The target was a bacterial endonuclease, or possibly one domain of it, with the sequence: MYTVYIIQSEKNARYYIGYTHELENRLKYHNSGATRSTRPYRPWKIVYTEMFRTKKEAWLREHKIKSYKGGEAFKKLLLGGVA

The starting design was a 94-residue minibinder: SRDLRELLDIAEYVAIAAQTEEPIPPRELRRHIRRMERLVRRLKKEPHSEDVNELLRLVEQMVGYLKGEPEPPKESFDDVLSDLEDVIRDIRAQ

A model of the two together, with the target as the first chain:
């Protein structure tokens, strides 16, 4: 199982979109400061998750969400995912 | 630089193929691995931004995984590939 996730910075409300095989370890990795892109805006919290059976499906979904570029489709995604 | 542009292109191609499970013919993959190794060695001879240095680190990790090297990295292969695409995007946006 692969998880597409969106995390939000508690520092400046910035978003980061990714996928992983092991979400809890991946979140800890971002919050540890190991990844340069997420290090300055720690801490991060999960605001959206979506699970897929295959890596390819998760990759396609991650890239689809990234293509929204934080626009209306992105905002609708987060509202629908909060349930 | 020309070396950086070539490394970005090759690394992206290999990373996407690995994530979409689209096989690269073994002879072609070995050629790309050797080329990435050479480009990393050349680029390390000069100072770079933190983003480019992160790219070089991630390419080395990807190559290690592809060659079956038993390194105990803190990132899984899938996480390395995901981070690599992100840093490539960031560099190209500069």
């Amino acid at each position: 199982m692969y998880t597409v996730y969106i995390i939000q910075s508690e520092k400046n409300a910035r978003y980061y979109i990714g996928y992983t095989h092991e979400l809890e370890n991946r979140l800890k990795y971002h919050n540890s400061g190991a990844t340069r892109s997420t290090r300055p805006y720690r801490p991060w919290k999960i605001v959206y998750t979506e699970m897929f059976r295959t890596k390819k499906e998760a990759w396609l979904r991650e890239h689809k969400i990234k293509s929204y570029k934080g626009g209306e489709a992105f905002k609708k995604l987060l509202l629908g995912g909060v349930a | 630089s020309r070396d950086l542009r070539e490394l970005l292109d090759i690394a992206e191609y290999v990373a996407i193929a690995a994530q979409t499970e689209e096989p690269i013919p073994p002879r072609e993959l070995r050629r790309h691995i050797r080329r990435m190794e050479r480009l990393v060695r050349r680029l390390k001879k000069e100072p770079h931004s933190e983003d480019v240095n992160e790219l070089l680190r991630l390419v080395e990790q990807m190559v290690g995984y592809l060659k079956g090297e038993p390194e105990p990295p803190k990132e899984s292969f899938d996480d390395v590939l995901s981070d690599l695409e992100d840093v490539i995007r960031d560099i190209r946006a500069q």

The site on the target combined aromatic residues (Tyr16, Tyr19, Tyr29, Trp59) with basic ones (Arg26, Arg36, Lys55, Lys66). Binder helix 1 lay against target Trp59, while acidic side chains in and around helices 3 and 4 met the positive charges. All structures and outcomes described here were computed, not measured. Each variant changed the binder's sequence and was compared with the reference, the best design up to that point.

## Variant 1: Thr20→Met

After Thr20→Met, the predicted affinity for the target was lower. Binder Thr20 had rested against target Trp59, and methionine kept that contact while also reaching target Lys56. The added contact did not explain the loss, and threonine was retained.

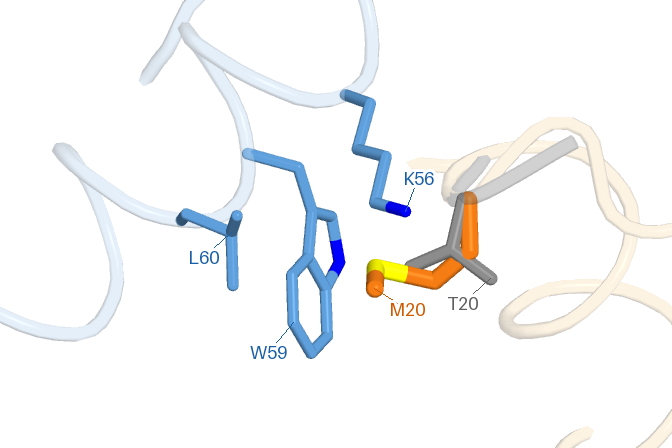
Thr20→Met, with the old side chain in gray, the new one in orange, and target Lys56, Trp59 and Leu60 in blue. Dashes in these pictures mark polar contacts in a single prediction; the text goes by what most predictions agree on, which may be fewer bonds.

## Variant 2: Ile16→Val/Thr20→Met

The binder was changed by Ile16→Val/Thr20→Met, and modelled binding was impaired. Valine touched target Trp59 as isoleucine had, and methionine extended beyond Trp59 to target Lys56 and Leu60. Shortening residue 16 thus did not rescue the methionine, and neither change was kept.

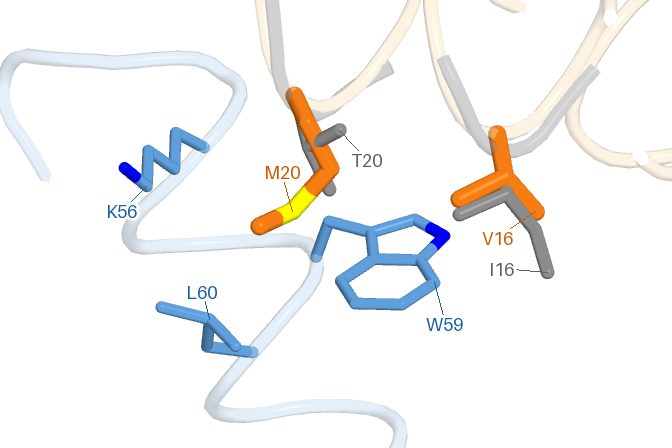
Ile16→Val/Thr20→Met beside target Lys56, Trp59 and Leu60.

## Variant 3: Asp51→Tyr/Asp79→Ser

Asp51→Tyr/Asp79→Ser underperformed the reference in the prediction. Binder Tyr51 found no lasting contact to replace the salt bridge to target Arg36. Ser79 only grazed target Arg26, giving up a salt bridge to it and a hydrogen bond to target Thr20. Either loss could have contributed, and the starting design remained the reference.

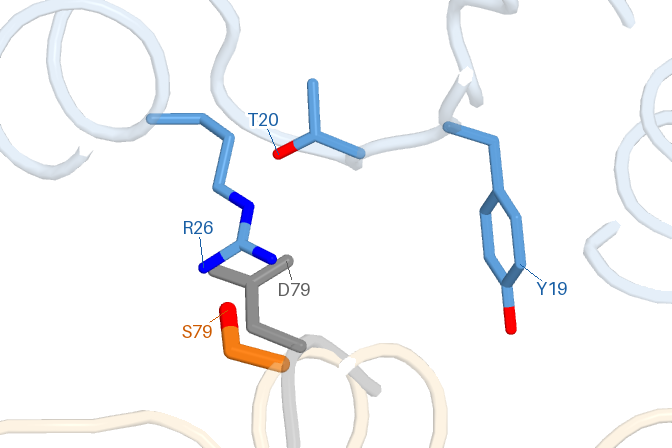
Asp79→Ser beside target Tyr19, Thr20 and Arg26.

## Variant 4: Glu75→Leu/Asp79→Tyr

For predicted binding, Glu75→Leu/Asp79→Tyr was beneficial. Both acids had formed salt bridges to target Arg26, and their respective hydrogen bonds to target Tyr29 and Thr20 were also lost. In exchange, binder Tyr79 lay against target Arg26 and Tyr29 and hydrogen-bonded to the Arg26 backbone, while Leu75 stayed against Tyr29.

Elsewhere, binder Glu22 gained a salt bridge to target Lys56, binder Asp83 gained a hydrogen bond to target Thr35, and binder Asp78 lost its packing against target Lys55. Aromatic and nonpolar surface may have suited this patch better than a cluster of acids, although neither change was tested alone. This variant became the reference.

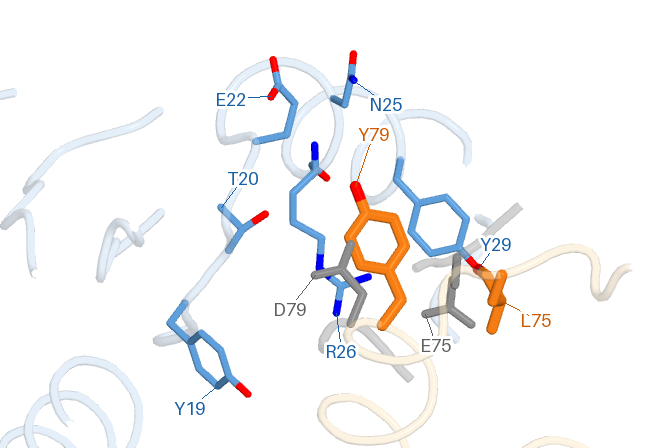
Glu75→Leu/Asp79→Tyr beside target Thr20, Arg26 and Tyr29.

## Variant 5: Gln19→Met

The Gln19→Met variant was evaluated, and the change was computed to be detrimental. Methionine preserved the packing against target Tyr19 and Trp59 but lost glutamine's hydrogen bond to that tyrosine, suggesting that the polar tip mattered. Glutamine stayed.

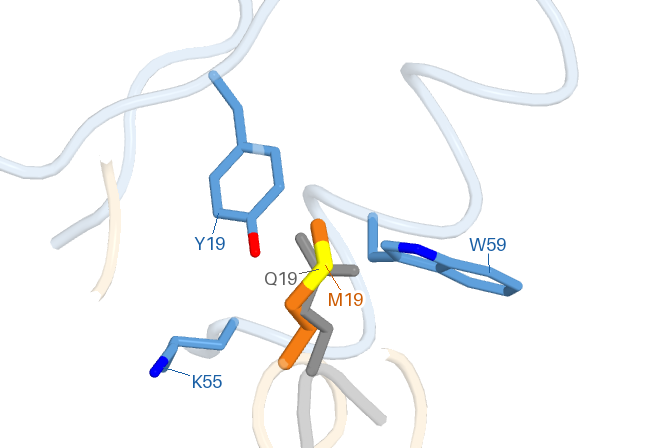
Gln19→Met beside target Tyr19, Lys55 and Trp59.

## Variant 6: Gln19→Glu

Gln19→Glu was a predicted regression from the reference and was dropped. Glutamate hydrogen-bonded to target Trp59 as well as Tyr19 but no longer packed against the tyrosine. That loss, or the cost of partly burying a charge, may have outweighed the extra bond.

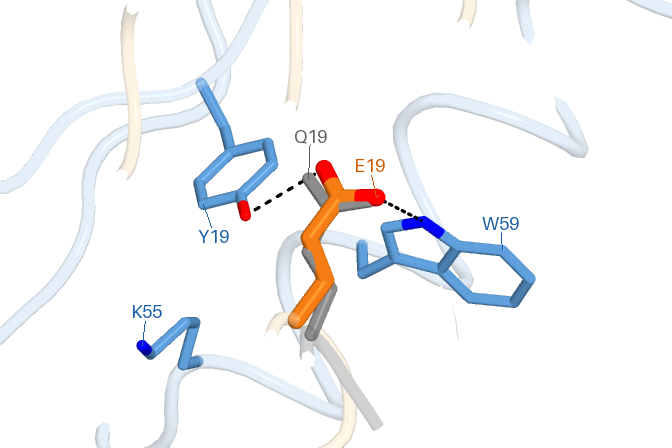
Gln19→Glu beside target Tyr19, Lys55 and Trp59.

## Variant 7: Leu75→Trp/Tyr79→Arg

After Leu75→Trp/Tyr79→Arg, the expected affinity was far lower. Tryptophan added contact with target His21. Arginine hydrogen-bonded to target Tyr29, but lost the bond to the target Arg26 backbone and brought a like charge beside that residue. Binder Asp83 also lost its bond to target Thr35. Repulsion plausibly contributed, and the reference stood.

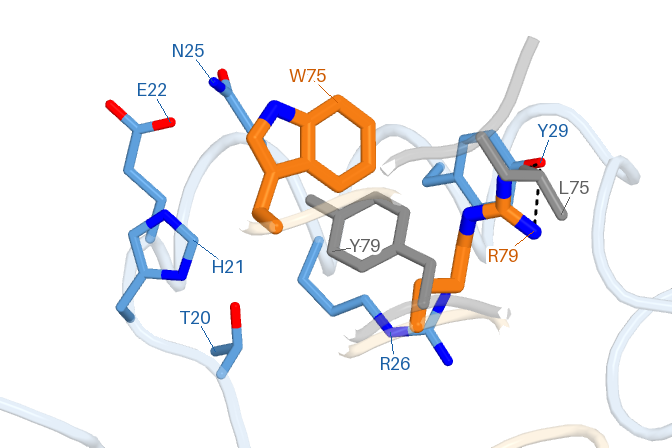
Leu75→Trp/Tyr79→Arg beside target His21, Arg26 and Tyr29.

## Variant 8: Asp83→Trp

The binder was changed by Asp83→Trp, and severe impairment of predicted binding followed. Aspartate had formed a salt bridge to target Arg26 and a hydrogen bond to target Thr35. With tryptophan, the binder could not be placed reliably, so its contacts were unknown. The position appeared to need a small acid, and aspartate was retained.

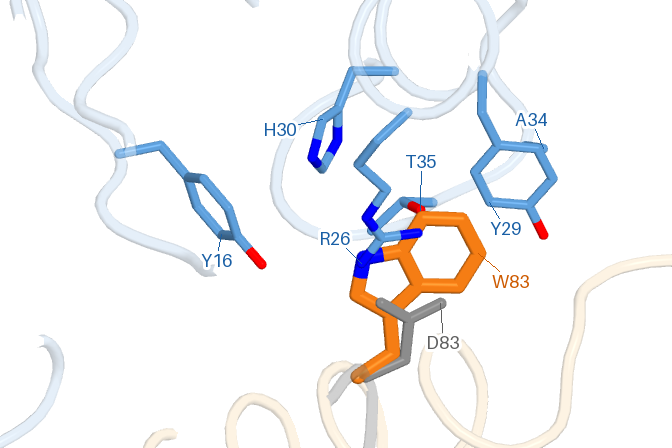
Asp83→Trp laid onto the earlier design's pose, beside target Tyr16, Arg26 and Thr35.

## Variant 9: Gln61→Asn

Gln61→Asn outperformed the reference in modelled binding. Neither amide at this helix 3 position made lasting contact with the target, and binder Leu75 loosened from target Tyr29. The contacts did not explain the gain. Asn61 was carried into the new reference.

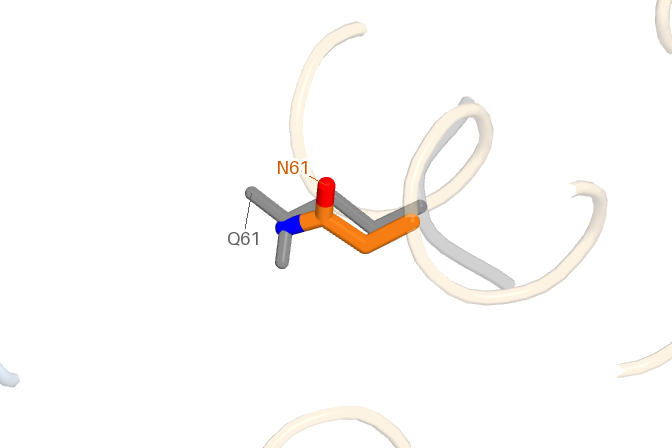
Gln61→Asn, with no target residue near enough to draw.

## Variant 10: Glu54→Lys/Leu75→Lys

As far as predicted binding went, Glu54→Lys/Leu75→Lys was strongly detrimental. Binder Glu54 had lain against target Arg36, and Leu75 had brushed target Tyr29. No dependable arrangement of the complex emerged, possibly because the added positive charge opposed an already basic site. Both changes were discarded.

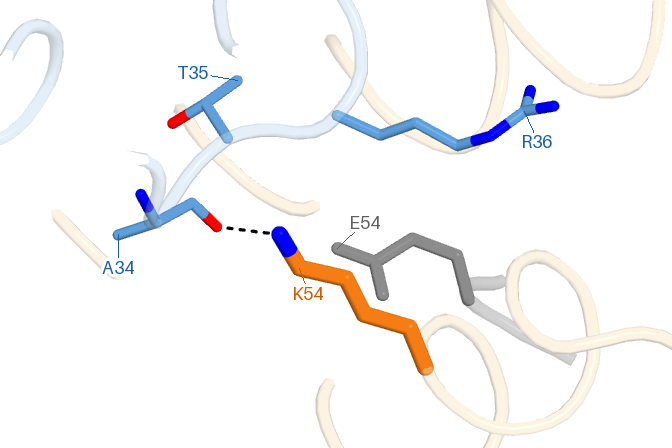
Glu54→Lys beside target Ala34, Thr35 and Arg36.

## Variant 11: Tyr65→Phe/Tyr79→Glu

For Tyr65→Phe/Tyr79→Glu, the computed verdict was strongly unfavorable. Binder residue 65 had no persistent target contact in either form. Glu79 still touched target Arg26 but lost the backbone hydrogen bond and the contact with target Tyr29, while binder Asp83 separated from target Thr35. The contacts pointed to position 79 without isolating it, and both tyrosines stayed.

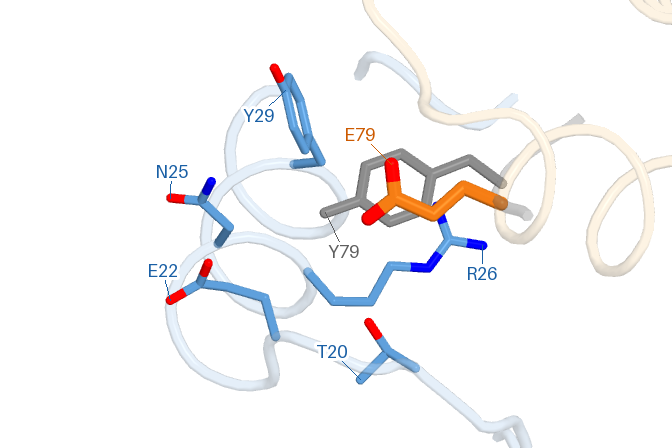
Tyr79→Glu beside target Asn25, Arg26 and Tyr29.

## Variant 12: Thr20→Val/Asp83→Tyr

Thr20→Val/Asp83→Tyr was a large predicted regression and was not adopted. Valine touched target Lys56 in addition to Trp59. Tyr83 hydrogen-bonded to the backbone of target Arg36 and Ser37, but gave up the salt bridge to target Arg26 and the bond to target Thr35. Binder Tyr79 also lost its bond to the target Arg26 backbone, suggesting wider disruption around that arginine.

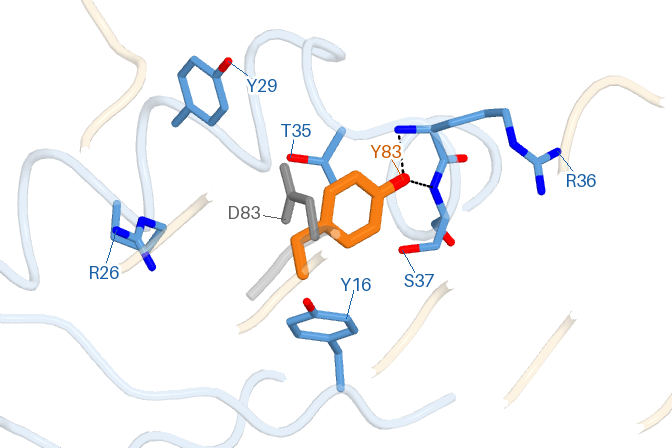
Asp83→Tyr beside target Arg26, Thr35, Arg36 and Ser37.

## Variant 13: Leu75→Ser/Ser82→Thr

After Leu75→Ser/Ser82→Thr, the predicted affinity was about the same. Both original residues had made only marginal contact. Ser75 settled against target Tyr29, and Thr82 met target Tyr19 and hydrogen-bonded to target Arg26. These gains may have been offset as binder Gln19 lost packing against target Tyr19 and binder Asp86 approached the like-charged target Glu62. The reference was unchanged.

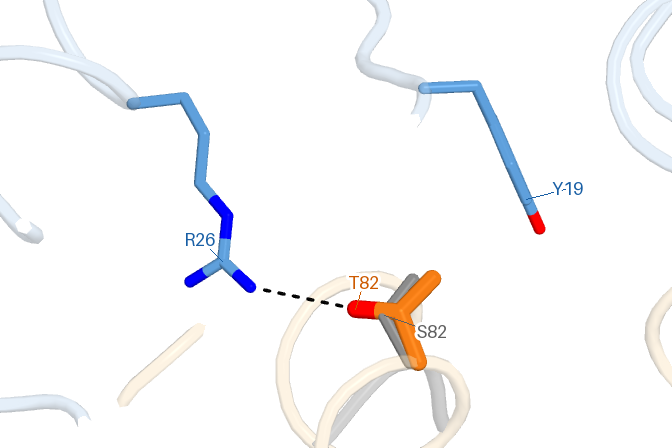
Ser82→Thr beside target Tyr19 and Arg26.

## Variant 14: Asp83→Val/Arg89→Leu

The binder was changed by Asp83→Val/Arg89→Leu, and modelled binding was greatly impaired. Leucine removed a positive charge near target Lys66, but valine removed the acid that paired with target Arg26, and the binder's placement became uncertain. The result matched the earlier replacements of Asp83, and neither change was kept.

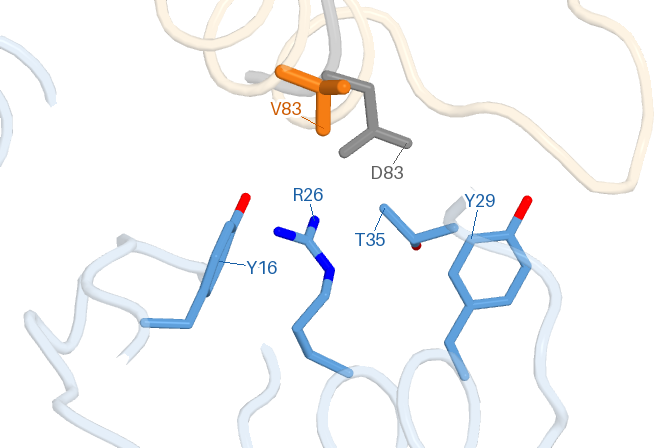
Asp83→Val beside target Tyr16, Arg26, Tyr29 and Thr35.

## Variant 15: Gly64→Arg/Val87→Ser

Gly64→Arg/Val87→Ser was predicted to outperform the reference. Neither position, on helices 3 and 4 respectively, engaged the target consistently before or after. Binder Leu75 regained its packing against target Tyr29, while binder Glu50 lost packing against target Arg36. These shifts offered no clear explanation. Both changes entered the reference.

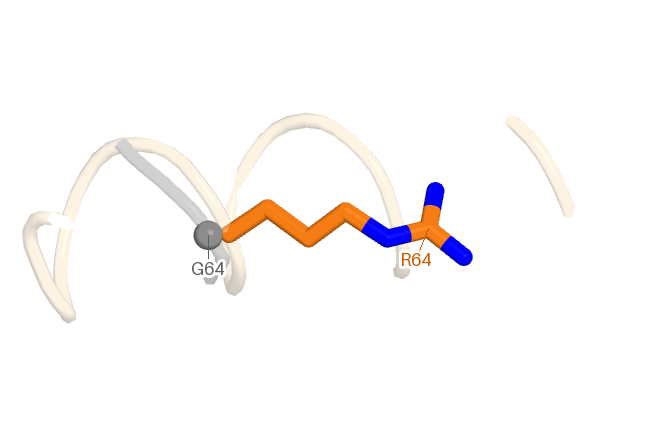
Gly64→Arg, with no target residue near enough to draw.

## Variant 16: Ala18→Gln/Asp83→Leu

For expected binding, Ala18→Gln/Asp83→Leu was highly detrimental, and the pair was dropped. Binder Ala18 had only skimmed target Lys55, whereas Asp83 had linked target Arg26 and Thr35. The variant gave no reliable complex, probably reflecting the missing aspartate, although glutamine may have contributed.

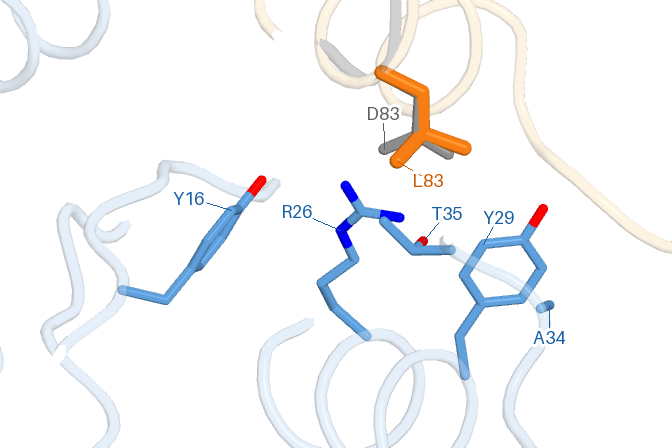
Asp83→Leu laid onto the earlier design's pose, beside target Tyr16, Arg26 and Thr35.

## Variant 17: Asp78→Ser

The computed verdict on Asp78→Ser was unfavorable. Serine lost the salt bridge to target Lys55 and scarcely reached target His21. A new backbone hydrogen bond between binder Ala18 and that lysine apparently did not compensate, and aspartate stayed.

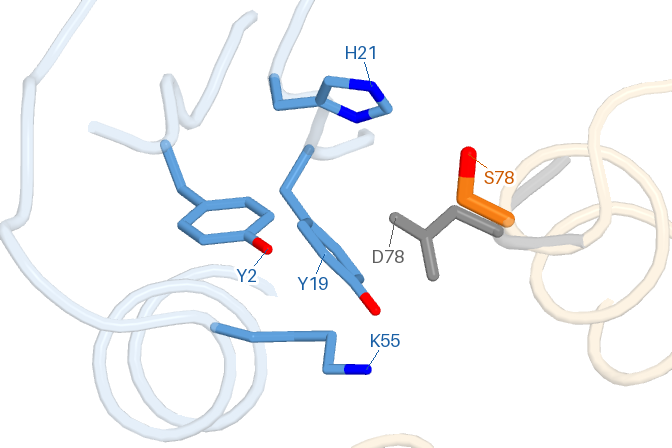
Asp78→Ser beside target Tyr2, Tyr19, His21 and Lys55.

## Variant 18: Gln19→His/Thr20→Lys

Gln19→His/Thr20→Lys was a regression in predicted binding. Histidine reproduced glutamine's contacts with target Tyr19 and Trp59, and lysine touched target Lys56 as well as Trp59. Binder Glu21 and Asp86 gained contacts with target Lys55 and Ser37, respectively. The contacts left the decline unexplained, and the reference stood.

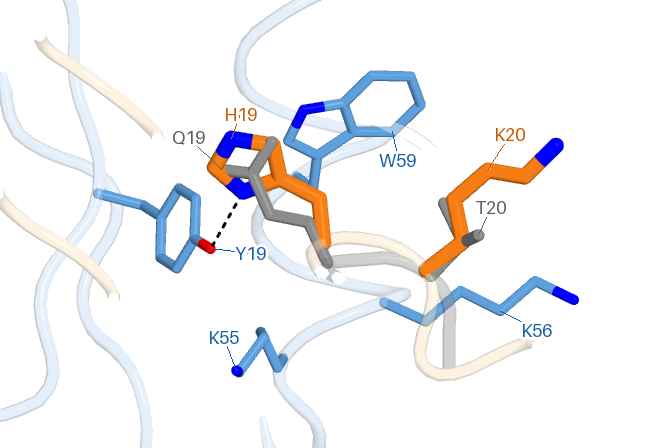
Gln19→His/Thr20→Lys beside target Tyr19, Lys55, Lys56 and Trp59.

## The final design

The best design carried Gln61→Asn/Gly64→Arg/Glu75→Leu/Asp79→Tyr/Val87→Ser. It was predicted to bind far better than the starting design, through a confidently modelled interface.

Its sequence was: SRDLRELLDIAEYVAIAAQTEEPIPPRELRRHIRRMERLVRRLKKEPHSEDVNELLRLVENMVRYLKGEPEPPKLSFDYVLSDLEDSIRDIRAQ

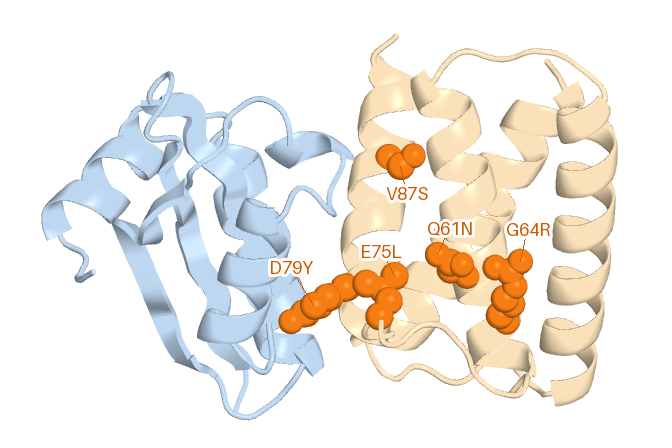
The final complex, with the target in pale blue, the binder in pale orange, and side chains that differ from the start as orange spheres.

## What the predictions favored

The predictions favored acidic binder residues opposite the target's basic ones. The clearest case was binder Asp83, linking target Arg26 and Thr35: every variant with an aromatic or aliphatic replacement fared far worse. Aspartate was also preferred to serine at binder position 78, opposite target Lys55. Further salt bridges joined binder Glu50 and Asp51 to target Arg36, binder Glu22 to target Lys56, and binder Asp86 to target Lys66.

Near the target's aromatic residues, the favored side chains combined packing with hydrogen bonding. Binder Tyr79 did so at target Arg26 and Tyr29, though it was never varied alone, and binder Gln19 at target Tyr19 and Trp59. Binder Ile16, Thr20 and Glu85 also lay against that tryptophan, and no variant replacing the small, polar Thr20 helped. Changes without direct target contact could improve the prediction too, for unclear reasons.

The predictions argued against hydrophobic residues at binder position 83 and against methionine at 19 or 20. On the less certain evidence of paired changes, they also disfavored arginine or glutamate at 79 and added positive charge facing target Arg26 or Arg36.